Nanobody design against a calponin-homology domain protein from Onchocercidae

The target is a calponin-homology (CH) domain-containing protein from Onchocercidae, a family of parasitic filarial worms; the sequence used here may be only one domain of it. The binder is a nanobody, a single antibody domain that reaches its target mainly through three loops, CDR1, CDR2 and CDR3. All structures and binding outcomes on this page are computed; none is measured in the laboratory.

Target sequence: MAEITELWRECVRWMIECGILDAKHRVAEADAEIGEFATILRDGVLLCLLCNRLCENCIDIKDLQQRPQMAQFLCCKNICEFLKACKNTFEMNSEDLFDPWDLYRLDDFGKVLRTLSKLSSSPVAKLSGIRFTFQFFIRTEK

Starting nanobody: EVQLVESGGGVVQPGGSLRLSCVASRITVRDYIMAWYRQTPGNQRDWLATIVTEDQTYYADSVKGRFTVSRDNAKNTVYLQMNSLRPEDTALYYCRDNLLGYWGQGTLVTVSS

Predicted starting complex, target first:
Amino acid sequence: MAEITELWRECVRWMIECGILDAKHRVAEADAEIGEFATILRDGVLLCLLCNRLCENCIDIKDLQQRPQMAQFLCCKNICEFLKACKNTFEMNSEDLFDPWDLYRLDDFGKVLRTLSKLSSSPVAKLSGIRFTFQFFIRTEK
Amino acid sequence: EVQLVESGGGVVQPGGSLRLSCVASRITVRDYIMAWYRQTPGNQRDWLATIVTEDQTYYADSVKGRFTVSRDNAKNTVYLQMNSLRPEDTALYYCRDNLLGYWGQGTLVTVSS
């Protein structure tokens, strides 16, 4: 079983299978750090595009701030659009969803990864035809 | 379990400097997202700084330009360099692992004449 510190690489692989990341992207390299992956997600753009790959047109592209330039309001608006889609289109429970600060400020990136894992295995996401799913199954010792 | 131990707090005059240390056990700080917070009595914990890589750091507006977060992977330690300290910086300072959510016990910083 992979440790939690390596499970983010499974998430990267899933995003490549979804067509959101290029297989040659920096975060797919063996020496990439988790912080580099977290950083590319912070503006919410990739996450919103991911939703549309899993369920066509679930987020109106006109509502997506495509070049937020790390401006807090624009990035958090994108993150909120992603979370709304997770709840409304992908029917995820509110307790499985992270808060915008968990990603924008990286206050809880573990919760971000858990949300993405549950999204990848949601019934609606599976209907997309993308067979690769991202799974969380590592145990953290107390 | 993960243990984070802060140190370096103390009493300093306004305008002074302190460097806080956070020594981690059972995690490797390079593989985690480490951050600093502070808390004053009766208030929630306020985010201050996050280090995601040696070159990628983020700061709250209230401390930008005065505080610097860094890490030493060989010592498994995260630092918070605090310069130009003000009385409103008086607080209990915490290190946190923002992947698993573990908190340290805190180190007290008092800025007073």
């Amino acid at each position: 079983m992979a440790e939690i510190t390596e499970l983010w690489r499974e998430c990267v692989r899933w995003m490549i299978e979804c067509g959101i990341l290029d297989a040659k992207h920096r975060v797919a390299e063996a020496d990439a750090e988790i912080g580099e992956f977290a950083t590319i997600l912070r503006d919410g753009v990739l996450l919103c595009l991911l939703c549309n790959r899993l369920c066509e047109n679930c987020i109106d592209i006109k509502d997506l701030q495509q070049r937020p330039q790390m401006a807090q309001f624009l990035c958090c608006k994108n993150i909120c659009e992603f979370l709304k889609a997770c709840k409304n289109t992908f029917e995820m429970n509110s307790e499985d969803l992270f808060d915008p600060w968990d990603l924008y400020r990286l206050d809880d990136f573990g919760k971000v990864l858990r949300t993405l894992s549950k999204l990848s295995s949601s019934p609606v996401a599976k209907l997309s035809g993308i067979r690769f799913t991202f799974q969380f199954f590592i145990r953290t010792e107390k | 379990e993960v243990q984070l131990v802060e140190s370096g707090g103390g009493v300093v005059q306004p305008g002074g400097s302190l460097r806080l240390s956070c020594v981690a056990s059972r995690i490797t700080v390079r593989d985690y997202i480490m951050a600093w917070y502070r808390q004053t009595p009766g208030n929630q914990r306020d985010w201050l700084a996050t280090i995601v890589t040696e070159d990628q750091t983020y700061y709250a507006d209230s401390v930008k330009g005065r505080f610097t977060v860094s890490r030493d992977n060989a010592k498994n330690t995260v630092y918070l360099q605090m310069n130009s300290l003000r009385p409103e910086d008086t607080a209990l300072y915490y290190c946190r692992d923002n992947l698993l959510g573990y908190w340290g016990q805190g180190t007290l910083v008092t800025v007073s004449s």

Residues are numbered sequentially along each chain, not by an antibody scheme. The site on the target is built mostly from helices, with I4 and T5 on one, I34 to R42 on another and R105 to L113 around a third, plus nearby loop residues D31 to E33 and F136 to T140. Its surface is mixed. I4, I34, L106, F109 and L113 are greasy, E33, E36, D107 and D108 are acidic, and R42, R105 and R139 are basic. In the starting model, the binder's CDR3 lies along I34 and the 106 to 109 stretch, CDR2 covers G35, T39 and R42, and CDR1 reaches T5 and E33. Each round below makes one mutation in the working design, which is the best design so far.

1. Round 1 tries E54S, in CDR2. It is predicted to weaken binding by a large margin, so the working design stays as it is. The contacts do not explain this: E54 has no steady partner on the target in the starting model, and the S54 variant gets no reliable placement at all. Serine is smaller and uncharged, but what the glutamate contributes remains unclear.

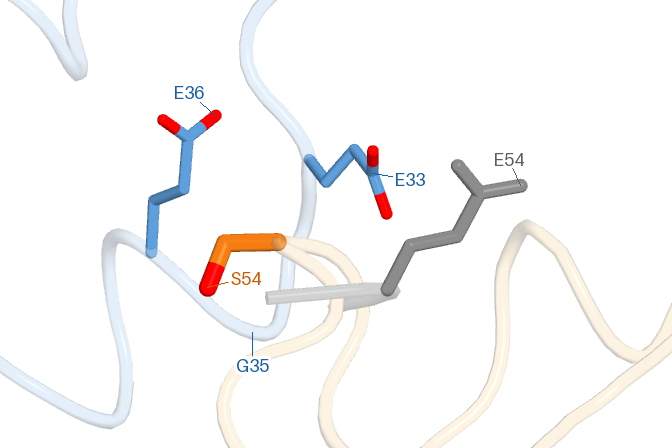
E54S laid onto the starting design's pose, with the old side chain gray, the new one orange and target residues E33, G35 and E36 blue. In every panel, a dashed line is a polar contact in that particular model; the description keeps to bonds found in a majority of the models.

2. Round 2 turns to CDR1 with D31T. This mutation is predicted to weaken binding plainly, and it is not kept. D31 rests against the target's T5, whereas T31 only grazes T5 and I34. In CDR3, the binder's L99 also loses its contact with F109. The looser fit at T5 may be part of the cost, though the change at L99 could matter as much.

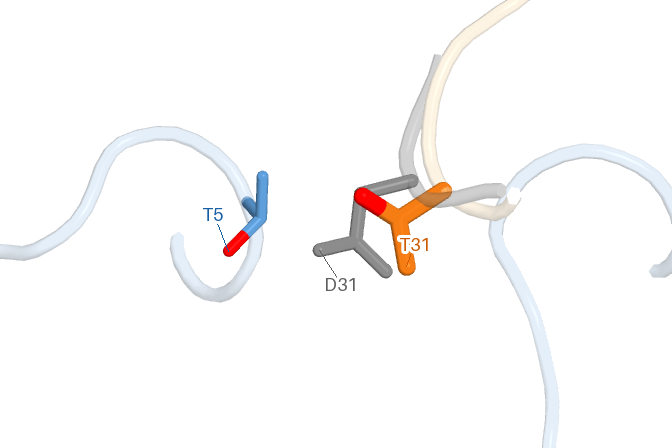
D31T in CDR1, beside target residue T5.

3. Round 3 places an acid in CDR3 with L100E. Predicted binding stays about the same, and the working design does not change. L100 sits against the target's I4, and E100 still does. Nearby, L99 gains a backbone-to-backbone hydrogen bond with G110. Keeping the I4 contact may be why so little shifts.

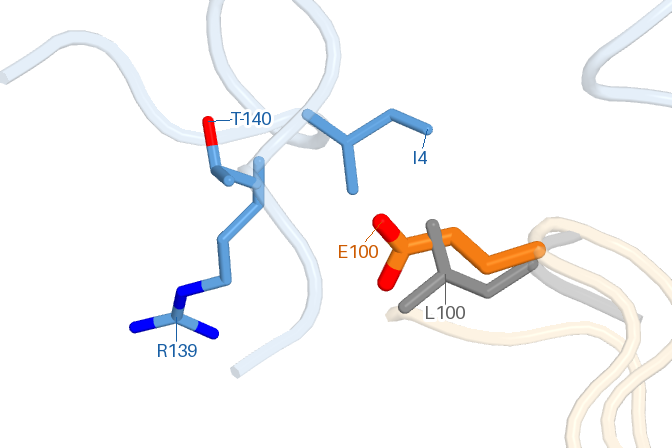
L100E in CDR3, with target residues I4, R139 and T140.

4. Round 4 is T50I, at the edge of CDR2. It leaves predicted binding essentially level, so T50 remains. T50 has only a marginal contact with R105, while the greasier I50 settles against L106. Meanwhile the framework residue W47 loses its contact with R105. The gain and the loss may roughly cancel.

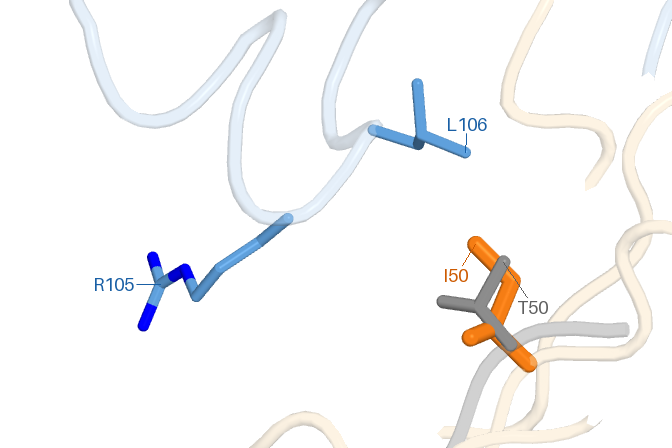
T50I in CDR2, with target residues R105 and L106.

5. Round 5 changes a basic CDR3 residue with R96H. A large weakening of binding is predicted, and the mutation is dropped. The side chain of R96 hydrogen-bonds to the backbone of the target's D107. With H96, the model finds no dependable binding pose. Histidine is shorter and usually carries less positive charge, so it probably cannot stand in for arginine beside this acidic stretch.

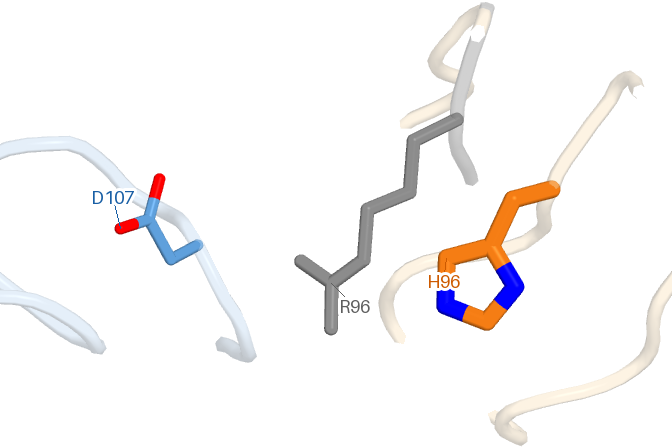
R96H in CDR3, with target residue D107.

6. Round 6 tests Y32E, in CDR1. The mutation is predicted to weaken binding, clearly though not drastically, and Y32 stays. The tyrosine lies against T5; the glutamate makes only slight contact with T5 and I34. A negative charge may suit this spot poorly, but no charged partner appears in the contacts, so that reading is tentative.

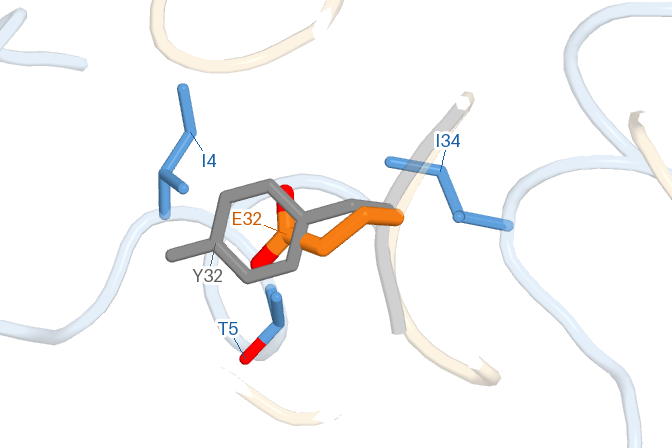
Y32E in CDR1, with target residues I4, T5 and I34.

7. Round 7 returns to the same position with Y32R. It is predicted to strengthen binding, and the variant becomes the working design. R32 itself touches T5 and I34 only lightly, as E32 does, so direct contact does not account for the gain. In CDR3, L99 picks up a backbone-to-backbone bond with G110, and L100 now rests on I138. Since glutamate and arginine differ mainly in charge, a positive charge may be what helps.

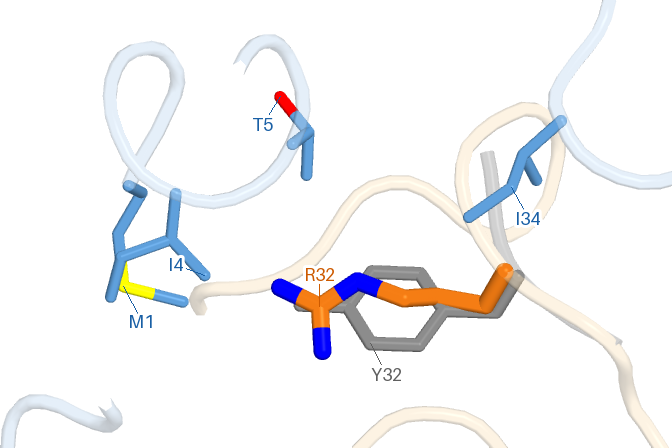
Y32R in CDR1, with target residues M1, I4, T5 and I34.

8. Round 8 swaps one greasy CDR3 side chain for another, L99M. Binding is predicted to weaken by a large margin, and L99 is retained. L99 sits against I34 and F109 and shares a backbone bond with G110. M99 spreads over I4, I34, G110, L113 and F136, but loses F109 and that backbone bond. L100 also leaves I138, while V52 gains L106. Methionine is more flexible than leucine, so its broader contact may be less well held.

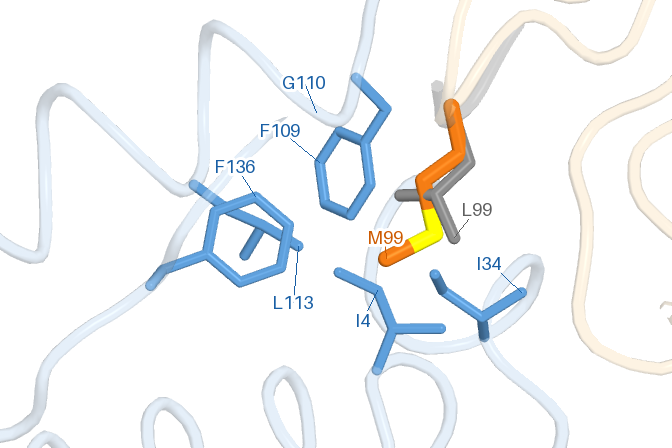
L99M in CDR3, with target residues I4, I34, F109, G110, L113 and F136.

9. Round 9 is Y102W, near the end of CDR3. No real change in binding is predicted, and the working design keeps Y102. The tyrosine has only a passing contact with R139, and the tryptophan sits against T140 instead. Both are large aromatic side chains, which may be why the swap matters little.

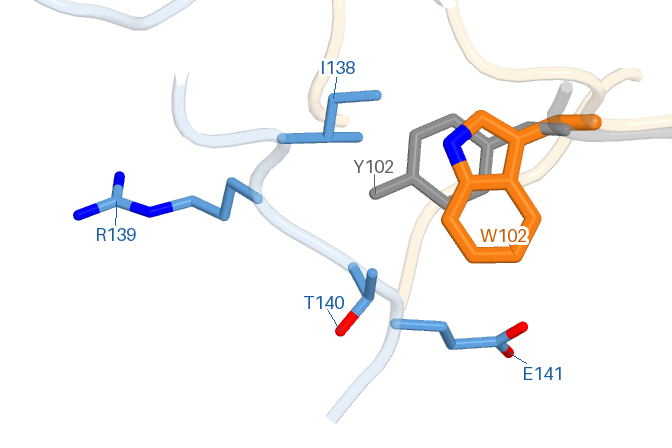
Y102W in CDR3, with target residues I138, R139, T140 and E141.

10. Round 10 repeats L100E, now in the design that carries R32. This time it is predicted to strengthen binding, and Y32R+L100E becomes the working design. E100 keeps the contact with I4 but gives up the one with I138. The same mutation made no difference when residue 32 was tyrosine, so its value seems to depend on the background. An acid near the target's basic R139 may help, although no salt bridge shows in this round.

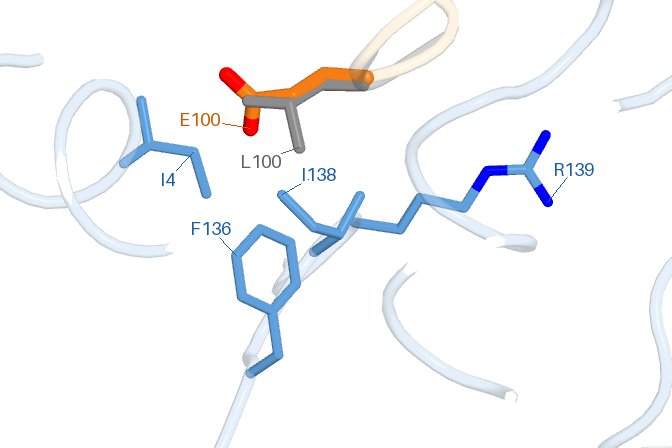
L100E in CDR3, with target residues I4, F136, I138 and R139.

11. Round 11 mutates N98 in CDR3 to tyrosine, N98Y. It is predicted to weaken binding by a large margin and goes no further. The side chain of N98 bonds to the backbone of L106 and rests against D107, while its own backbone pairs with that of F109. The Y98 variant has no trustworthy pose. Tyrosine is much bulkier and lacks asparagine's amide, so it probably does not fit this tight spot.

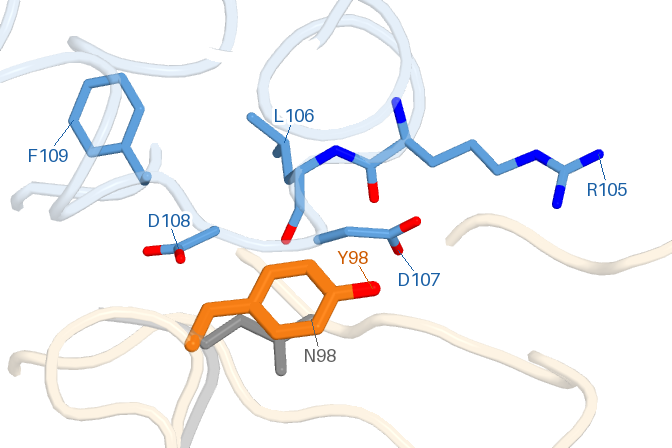
N98Y laid onto the working design's pose, with target residues R105, L106, D107, D108 and F109.

12. Round 12 is R26L, at the start of CDR1. Predicted binding holds steady, and R26 stays. The arginine has no steady contact with the target, and L26 manages only a faint one with R139. R32 now sits near R139, which is also positive. A residue that was doing little at the interface can plausibly be changed at little cost.

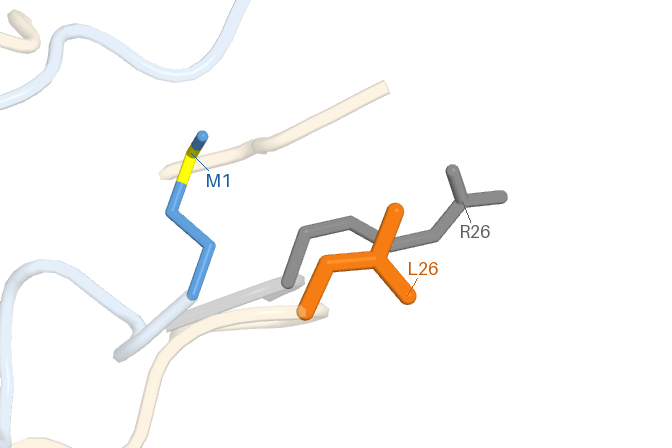
R26L in CDR1, with target residue M1.

13. Round 13 revisits position 32 with R32V. Binding is predicted to weaken plainly, so the arginine is kept. V32 still brushes T5 and I34, but loses the light contact with I4. Around it, D31 leaves T5 and comes near E6, another acid, even as V52 gains L106 and L99 gains T5. Valine cannot supply arginine's positive charge, which may be the main loss.

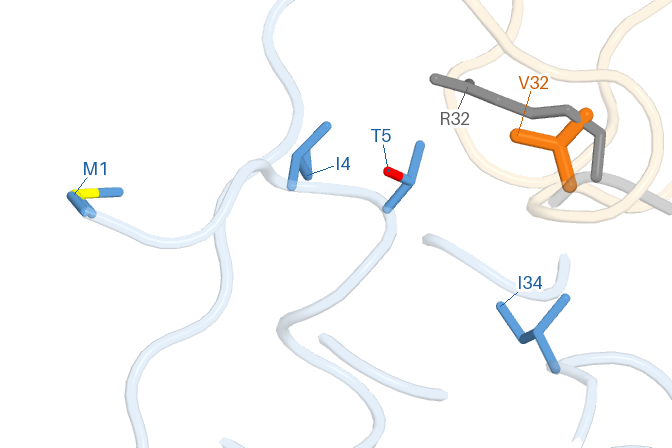
R32V in CDR1, with target residues M1, I4, T5 and I34.

14. Round 14 puts a polar side chain in CDR2 with V52N. A large weakening is predicted, and V52 remains. The valine lies against G35, on the helix that runs under CDR2. With N52 the model no longer settles on a credible pose. The two side chains are similar in size, so the loss of greasy character is the likelier problem.

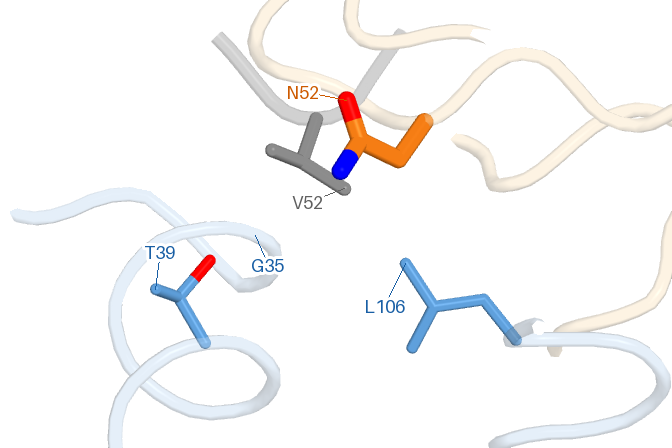
V52N in CDR2, with target residues G35, T39 and L106.

15. Round 15 takes the side chain off N98 altogether, N98G. It is predicted to weaken binding greatly, and the asparagine stays. G98 keeps the backbone pairing with F109, but the bond to the backbone of L106 and the contact with D107 both disappear. This suggests that the asparagine side chain itself matters, not just the path of the backbone.

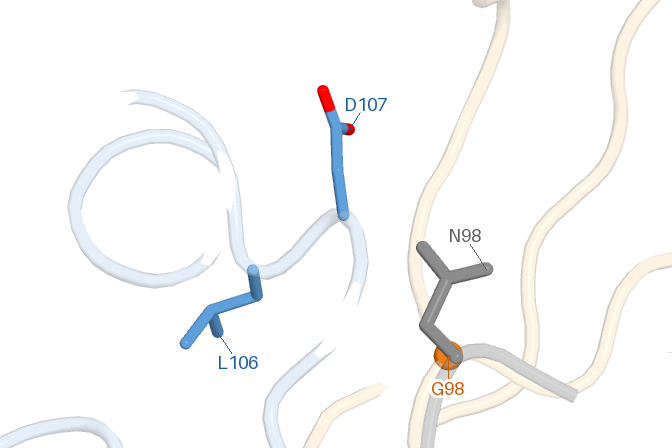
N98G in CDR3, with target residues L106 and D107.

16. Round 16 is Y58E, at the far end of CDR2. The mutation is predicted to strengthen binding, and it joins the working design. Y58 touches R42 and hydrogen-bonds to it, while E58 forms a salt bridge with it. V52 also gains L106 and T53 gains G35, although R30 loses its salt bridge with E33 and R32 comes near the like-charged R139. The pairing of opposite charges at R42 is the simplest explanation.

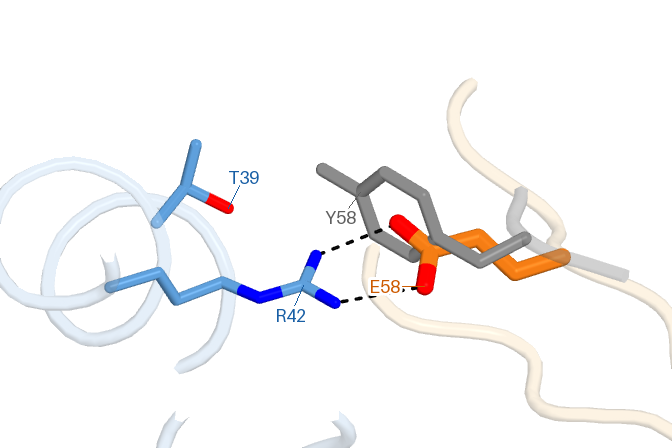
Y58E in CDR2, with target residues T39 and R42.

17. Round 17 tries V52R, in CDR2. It is predicted to weaken binding by a large margin, and the working design keeps its valine. V52 rests on G35 and L106; R52 yields no reliable pose. Like asparagine, arginine is polar where a greasy side chain sat, and it is also much larger.

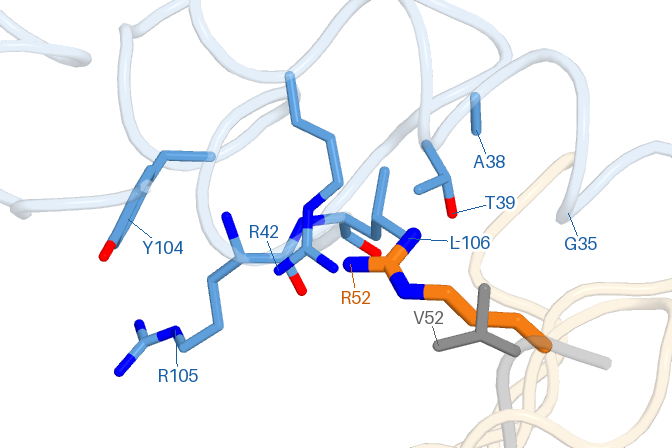
V52R laid onto the working design's pose, with target residues G35, A38, T39, R42, Y104, R105 and L106.

The best design overall is the one from round 16, Y32R+L100E+Y58E. It is predicted to bind far more strongly than the starting nanobody, and its modelled interface is confident. In that model E58 pairs with R42, and E100 now forms a salt bridge with R139 while still touching I4.

Final nanobody: EVQLVESGGGVVQPGGSLRLSCVASRITVRDRIMAWYRQTPGNQRDWLATIVTEDQTEYADSVKGRFTVSRDNAKNTVYLQMNSLRPEDTALYYCRDNLEGYWGQGTLVTVSS

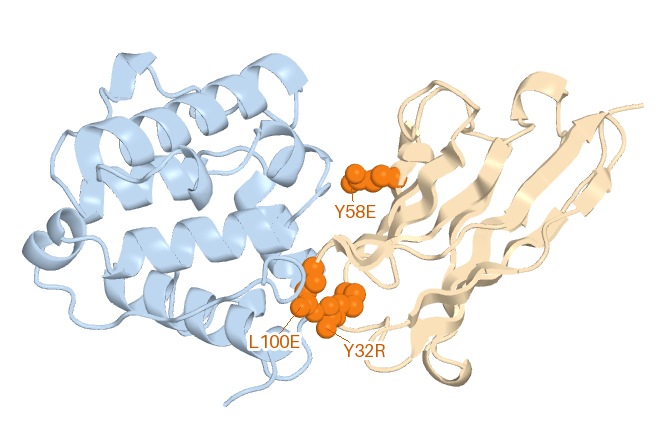
The whole final complex, target pale blue and binder pale orange, with the mutated side chains R32, E58 and E100 as orange spheres.

What this target wants from a binder

The predictions favor a greasy center with well-placed polar and charged contacts around it. In CDR3, L99 is best left as leucine against I34 and F109, since even methionine costs a lot. N98 should stay asparagine: both a bulkier side chain and none at all are predicted to do badly beside L106 and D107. R96 should stay arginine to reach the backbone of D107. In CDR2, position 52 needs a small greasy side chain over G35 and L106, and polar replacements are best avoided.

Charge helps where it meets its opposite. An acid at 58 suits R42, and an acid at 100 suits the area around I4 and R139, though its benefit appears only once R32 is present. At position 32, arginine is favored over tyrosine, glutamate and valine, for reasons the contacts only partly show. D31 is worth keeping near T5, and so is E54, whose role is unexplained. Positions 26, 50 and 102 tolerate the single changes tried, so they offer room to vary but no predicted gain so far.